# Designing a minibinder against an actinomycete flavin reductase-like protein

The surface this binder covers is a loop rich in proline and other small residues, flanked by helical segments that present a tryptophan, an aspartate and an arginine. It belongs to a flavin reductase-like domain-containing protein from Actinomycetes.

Target sequence: MSIHSDHPFLPPRDRRDPVRRLRGLMPSPVTIWTSAEGTTRDGWTISSVLVADGEPAELVALVDEDSDWWDLFRRTELATVNVLRQGQGWLSDVFARVAPSPGGPFRTGEWSDDAHGPRLVHAAAWAGVRLVDADPGHAGWGLLVRAVVESLELPESEMEALEHRRGRYL

The binder is a helical miniprotein of 84 residues that faces the target with helices 3 and 4.

Starting design: DEEVRREGLKLFRYLIERAKEEGDDEALAEAEEFKGFLDNPEFIKYIYEVYEFLKDRPHLSFERQAQMFLNAMESFEKYYKKNQ

Folding the sequences together gives this model.
Amino acid sequence: MSIHSDHPFLPPRDRRDPVRRLRGLMPSPVTIWTSAEGTTRDGWTISSVLVADGEPAELVALVDEDSDWWDLFRRTELATVNVLRQGQGWLSDVFARVAPSPGGPFRTGEWSDDAHGPRLVHAAAWAGVRLVDADPGHAGWGLLVRAVVESLELPESEMEALEHRRGRYL
Amino acid sequence: DEEVRREGLKLFRYLIERAKEEGDDEALAEAEEFKGFLDNPEFIKYIYEVYEFLKDRPHLSFERQAQMFLNAMESFEKYYKKNQ
């Protein structure tokens, strides 16, 4: 039976591409990158993300060239990187476009406005970033995107963990 | 469209019966709460959008489909309360 393949945070077991299996052995954070321009907002789940220490610090990500969010980000050159925490797999699925989002993806979760892009109210962390190069090269199927960190906020994780341990889903 | 409403109701009834069979009292309570929205045209559009998404993805398990439907209903409820 396929019960183990339905785990909310793991790919189904029938994903047997060796490269995808290799990636599964190398856990990485799950993020949602969001941007806004006027009344338009968009976002996309990105899980191939690295933090590059420096002054300024940067994030490096593999970005789907065909995402509507990339077109918006490239135009505004600004994004909020919303770091997800345990229990937010549904949000990840919605913004990866592997789950339905009636009325649009931002009707899932709670969002507030920010100059860099919508912030997920219950995220584990937020980074406001500025795109380094609007015409990046590729790494594999994705664009190799660099973004400078302009702001960084971390919520108190212990208080949110206590709410999670009481069996509530956010 | 009357056909969309009928198909949405079939999926809704299926989810309720599934929650009963699995003894998931929290999911059942949430589904019963959503019964009050069955005559709301905006809610029916949510059901329809989930149905259309799932129609092209027959390989998904029943558990996955049910979770997708319940999450969309929760999204609708938040939207509805915010805009009332």

All structures and effects on binding here are computed, so they are plausible estimates and not measurements. Each step makes one or more substitutions in the parent, meaning the best design so far.

## Step 1: F53->L

What happens when leucine replaces the phenylalanine at position 53 of binder helix 3?

Result: The substitution is predicted to weaken binding and is dropped. In the parent, F53 rests against V98, A99 and P100 of the target loop. Leucine is also hydrophobic, but may cover this stretch less well than a broad ring. The variant cannot be placed reliably on the target, so its contacts are unknown.

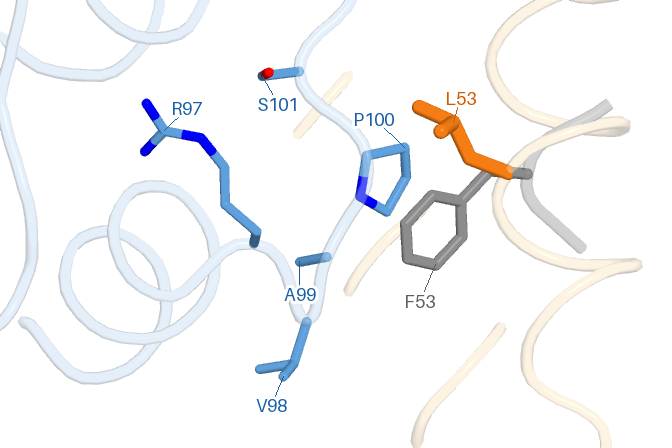
F53->L is overlaid on the parent's pose, with the old side chain gray, the new one orange and target residues R97 to S101 blue. Throughout, dashed lines are the polar contacts of just the one model drawn; the text follows the consensus of the predictions, so the two can differ.

## Step 2: E49->Q and R64->W

How does the binder fare with a charge removed from each of helices 3 and 4?

Result: Predicted affinity is lower, and the parent stays. Binder E49 lies against target P102 and hydrogen-bonds to the G103 backbone, while binder R64 forms a salt bridge with target D93. Tryptophan cannot keep that bridge, but the variant's placement is uncertain and neither substitution can be blamed alone.

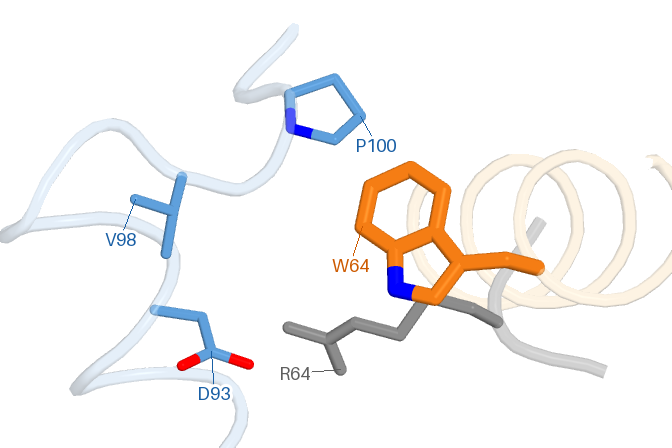
R64->W is overlaid on the parent's pose near target D93, V98 and P100.

## Step 3: Y46->D

What does exchanging a tyrosine for aspartate in binder helix 3 do?

Result: It is expected to enhance affinity greatly, and this variant becomes the parent. Y46 touches target P102 and hydrogen-bonds to target R107. D46 keeps the proline contact and forms a salt bridge with the arginine. Meanwhile, binder E42 loses its own bridge to R107, and binder E49 its hydrogen bond to target G103. The gain may come from the new charge pair, from removing a bulky ring beside the loop, or from both.

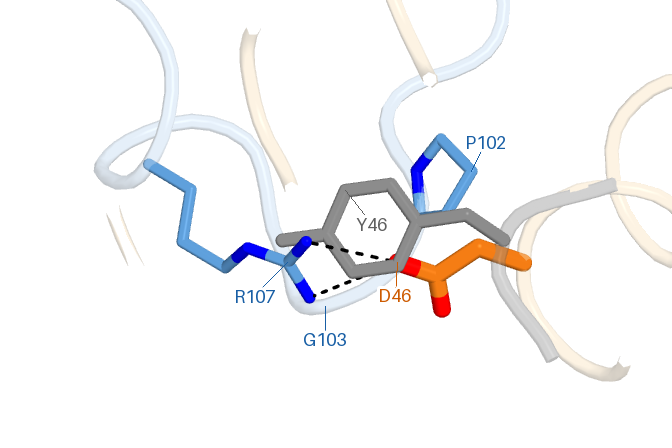
Y46->D is shown with target P102, G103 and R107.

## Step 4: D46->Y, Q67->E and N71->K

What if the tyrosine returns, along with two new charges in binder helix 4?

Result: The combination underperforms in silico and is set aside. Y46 trades the salt bridge with target R107 for a hydrogen bond, and the earlier contacts of binder E42 and E49 reappear. E67 loses glutamine's faint contact with target W90, while K71 leans on that ring as asparagine does. Reversing step 3 is a likely cost, though the other substitutions may contribute.

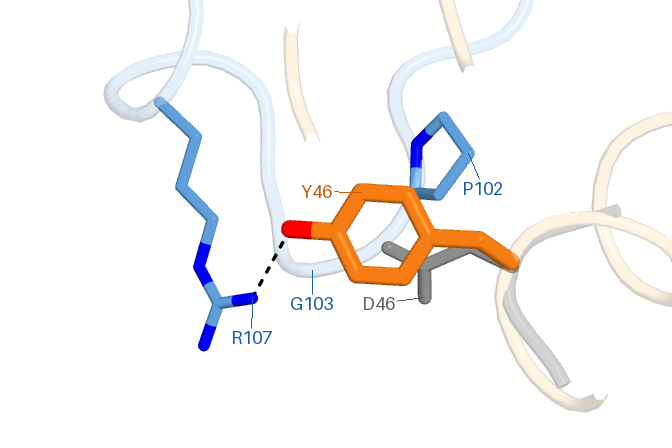
D46->Y appears beside target P102, G103 and R107.

## Step 5: M68->N

How does a short polar side chain compare with methionine in binder helix 4?

Result: Asparagine is computed to be highly unfavorable, so M68 stays. The methionine lies against target W90, A99 and P100. No dependable arrangement emerges for the variant, but a shorter amide probably fills this nonpolar space poorly and is costly to remove from water.

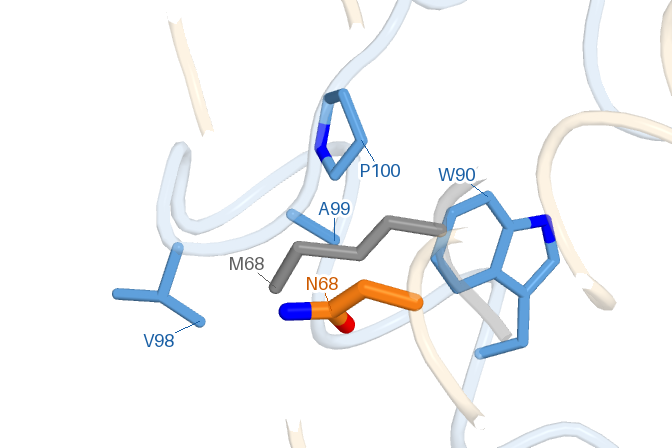
M68->N is shown among target W90, V98, A99 and P100.

## Step 6: L60->M and Q67->W

What comes of placing methionine in a binder loop and tryptophan in helix 4?

Result: The pair is expected to reduce affinity and is not kept. L60 has no lasting contact with the target, whereas M60 reaches target P8 and F9. Q67 only grazes target W90, whereas W67 presses against both W90 and D93. These added contacts do not explain the decline, and they show that touching more surface need not improve a design.

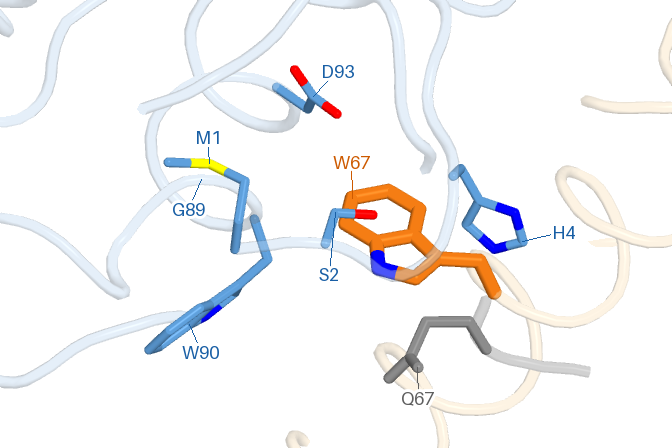
Q67->W is drawn with nearby target residues, including W90 and D93.

## Step 7: M68->F

What is the effect of an aromatic ring at binder position 68?

Result: Predicted affinity is essentially unchanged, and the parent keeps M68. Phenylalanine meets the same target residues, W90, A99 and P100. Taken with step 5, this suggests that the site needs nonpolar bulk but accepts more than one shape.

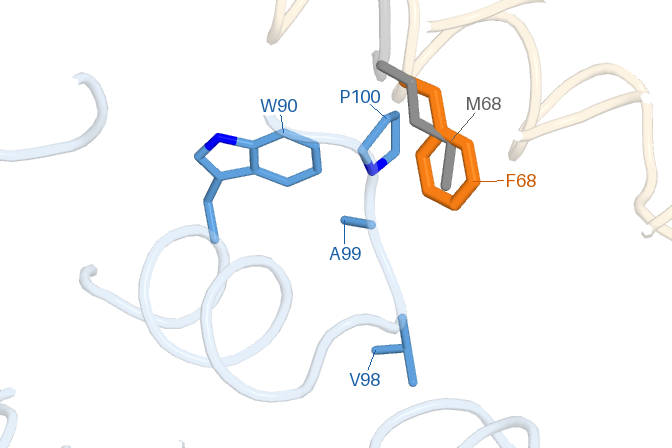
M68->F is shown with target W90, V98, A99 and P100.

## Step 8: S75->V

What happens when valine replaces serine in binder helix 4?

Result: Binding is predicted to weaken, so S75 remains. Serine hydrogen-bonds to the backbone of target R107, while valine, which has no hydroxyl, simply rests against that residue. In this parent, the new contact apparently does not repay the lost bond.

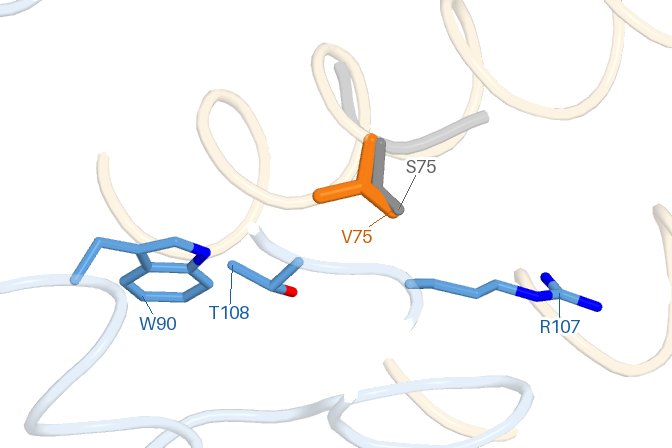
S75->V appears near target W90, R107 and T108.

## Step 9: F53->Y and A72->E

How does the binder respond to a hydroxyl at position 53 and an acid at 72?

Result: Predicted affinity is far lower, and both are discarded. In the parent, F53 covers target V98 to P100, and the small A72 sits against target P102. Glutamate could crowd that proline and bury a charge, and the tyrosine hydroxyl could lack a partner. With two changes and no trustworthy model of the complex, both ideas remain conjecture.

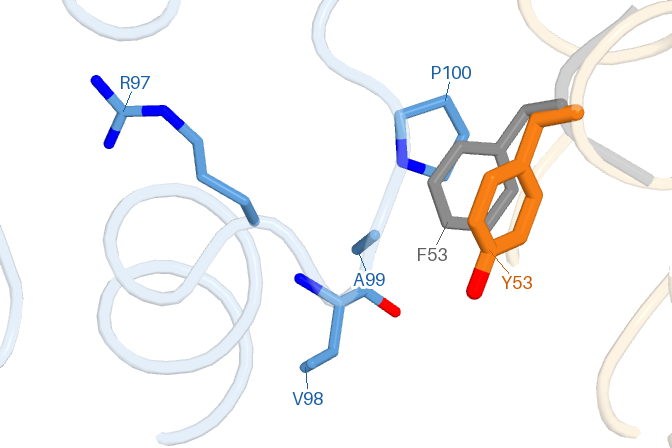
F53->Y is overlaid on the parent's pose beside target R97 to P100.

## Step 10: D46->P

What does proline do in place of the aspartate in binder helix 3?

Result: It performs about as well in silico, and D46 is retained. P46 still touches target P102 but cannot form the salt bridge with R107. The binder shifts: its A72 moves from target P102 to P100, and its E49 and Y79 gain hydrogen bonds to the target's G103 backbone and R107, respectively. These may compensate, or much of the gain in step 3 may come from removing tyrosine.

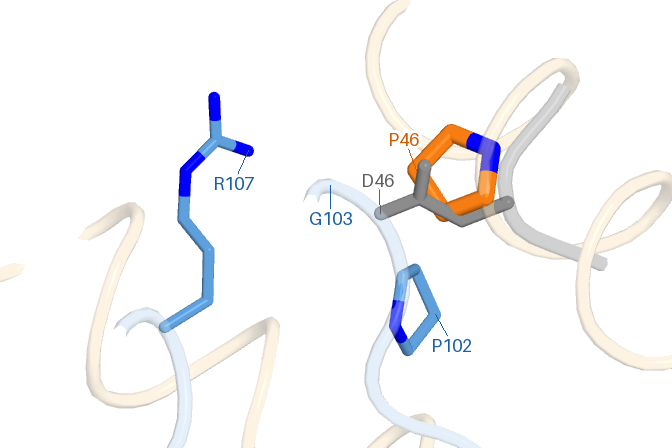
D46->P is shown with target P102, G103 and R107.

## Step 11: D56->A and Q67->E

What if binder helix 3 loses an acid while helix 4 gains one?

Result: The exchange is computed to be unfavorable and is dropped. Position 56 makes no consistent target contact in either form, and E67 loses the light touch on target W90. Even so, the binder repositions. Its M68 leaves target P100, its A72 moves from P102 to W90, its S75 hydrogen-bonds to W90, and its F76 meets P102. A poorer fit around the prolines may be the cost, though the cause of the shift is unclear.

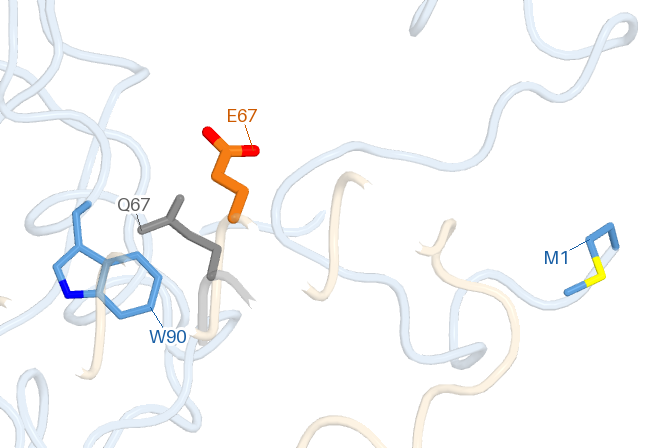
Q67->E is drawn with target M1 and W90.

## Step 12: A31->I, M68->F and S75->V

How do two earlier substitutions behave when joined by an isoleucine in binder helix 2?

Result: Together they are predicted to strengthen binding, and all three pass into the new parent. I31, like alanine, has no persistent target contact. F68 keeps methionine's contacts with target W90, A99 and P100, and V75 again trades a backbone hydrogen bond for packing against target R107. Binder E49 regains its bond to target G103, while binder R64 loses its bridge to target D93.

Alone, F68 is neutral and V75 unfavorable in silico. The gain may therefore reflect an indirect effect of I31 or an interplay among the three, which the contacts do not settle.

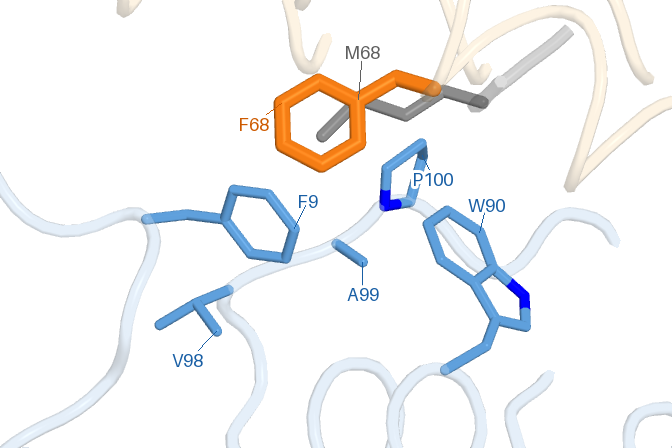
M68->F is shown with target F9, W90 and V98 to P100.

## Step 13: F68->L, N71->I and V75->T

What follows from placing leucine, isoleucine and threonine along binder helix 4?

Result: The variant underperforms by a wide margin in silico, so the parent stands. L68 still meets target A99 and P100, but neither it nor I71 keeps the parent's contact with target W90. T75 lies against target R107 much as valine does. Losing hold of the tryptophan is the most plausible cause, although no substitution is tested alone.

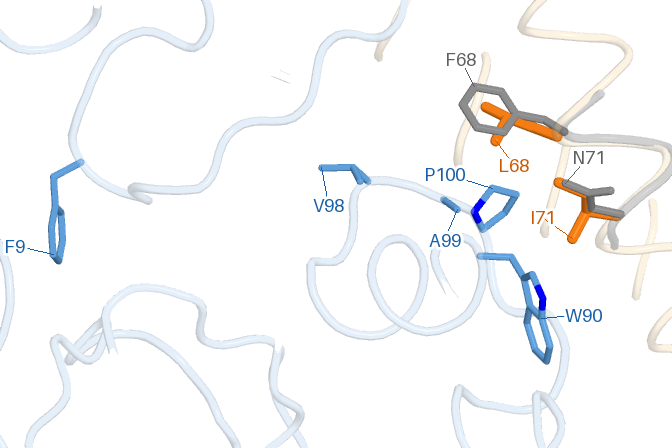
F68->L and N71->I appear with target F9, W90 and V98 to P100.

## Step 14: Q67->P and V75->D

How does binder helix 4 respond to a proline and an aspartate?

Result: Affinity is expected to fall sharply, and neither is kept. Q67 has no stable target contact in this parent, and P67 merely brushes target W90. D75 keeps the contact with target R107 and adds packing and a hydrogen bond with T108, while binder E49 loses its bond to target G103. Proline may strain the helix, and the aspartate may be partly buried without gaining a salt bridge.

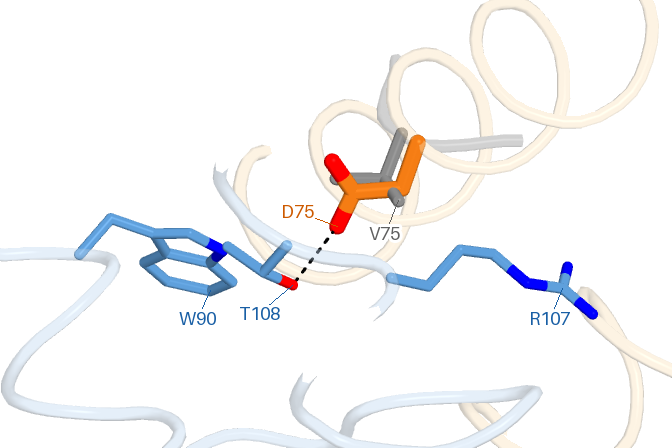
V75->D is shown near target W90, R107 and T108.

## Step 15: K10->E

What does reversing a charge in binder helix 1 do?

Result: The substitution is computed to be neutral, and K10 stays. Neither lysine nor glutamate engages the target steadily from this position, which probably explains the indifference.

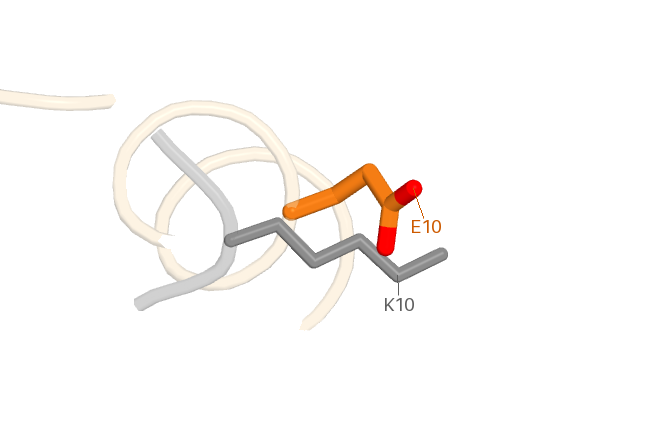
K10->E is shown with no target residue close enough to draw.

## Step 16: D46->E, N71->W and V75->Q

What happens when three of the binder's interface side chains grow larger at once?

Result: Binding is predicted to weaken greatly, and the parent is unchanged. In that parent, D46 contacts target P102 and pairs with R107, N71 meets target W90, and V75 meets R107. Larger side chains might crowd these sites, but the variant's position is too uncertain to identify which matters.

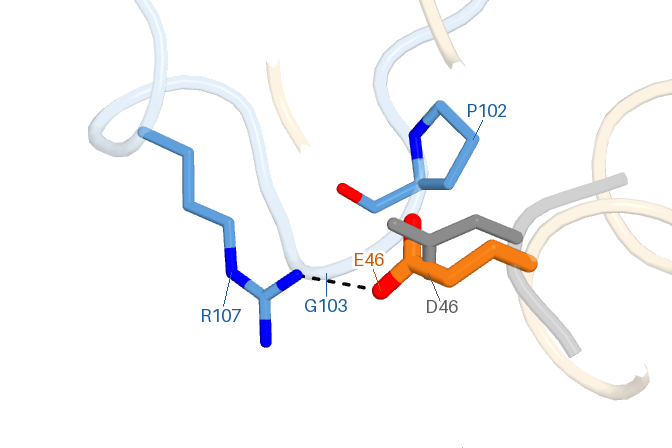
D46->E is drawn with target P102, G103 and R107.

## Step 17: N71->Q and Y79->D

How does binder helix 4 fare with a longer amide and an aspartate in place of tyrosine?

Result: Predicted affinity is higher, and both substitutions are carried forward. Q71 rests on target W90, as asparagine does. Where Y79 lies against target R107, D79 forms a salt bridge, so the arginine now pairs with both binder D46 and D79. This echoes step 3 and is an appealing explanation, but the contribution of Q71 cannot be separated from it.

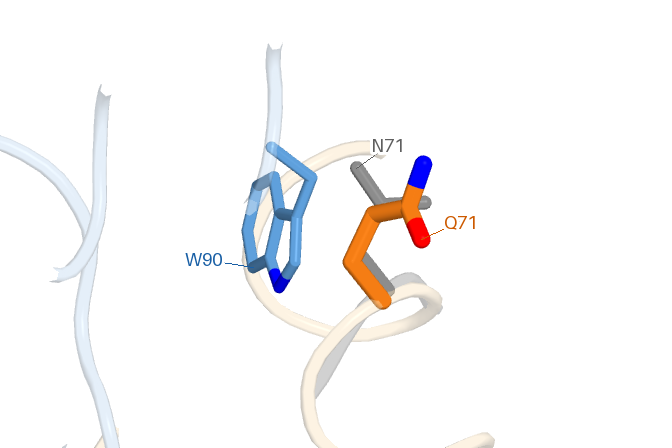
N71->Q is shown beside target W90.

## The final design

The best design overall comes from step 17 and far outperforms the start in silico. It carries A31->I, Y46->D, M68->F, N71->Q, S75->V and Y79->D, and its interface is modelled with confidence.

Final sequence: DEEVRREGLKLFRYLIERAKEEGDDEALAEIEEFKGFLDNPEFIKDIYEVYEFLKDRPHLSFERQAQFFLQAMEVFEKDYKKNQ

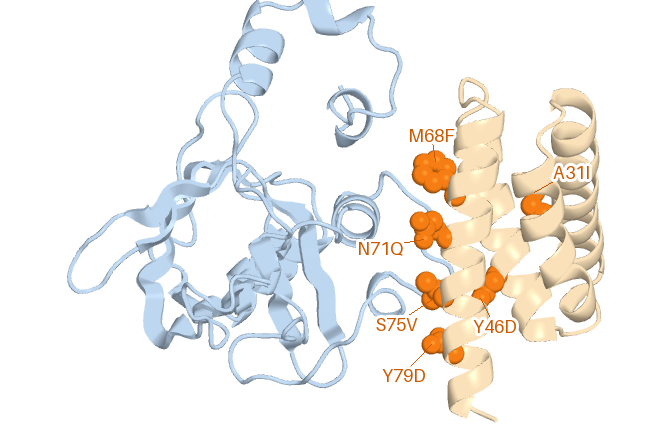
The whole final complex shows the target in pale blue and the binder in pale orange, with side chains that differ from the start as orange spheres.

## What does this target want from a binder?

The predictions favor a close nonpolar fit over the target loop from V98 to P102. Binder F53 supplies a ring that leucine does not match, while V50 and the small A72 sit against the prolines. Binder E49 adds a hydrogen bond to the target's G103 backbone. At binder position 68, methionine or phenylalanine spans the loop and target W90, and an amide at 71 also rests on that tryptophan.

Around target R107, the predictions favor aspartates at binder positions 46 and 79, although proline does about as well at 46. The choice at binder position 75 depends on context, with valine favored only alongside I31 and F68.

They argue against tyrosine at binder position 46, a short polar residue at 68, and changes that give up the packing on target W90. On the less direct evidence of combined substitutions, they also discourage acids at binder positions 67, 72 and 75, proline within helix 4, and enlarging several interface residues at once.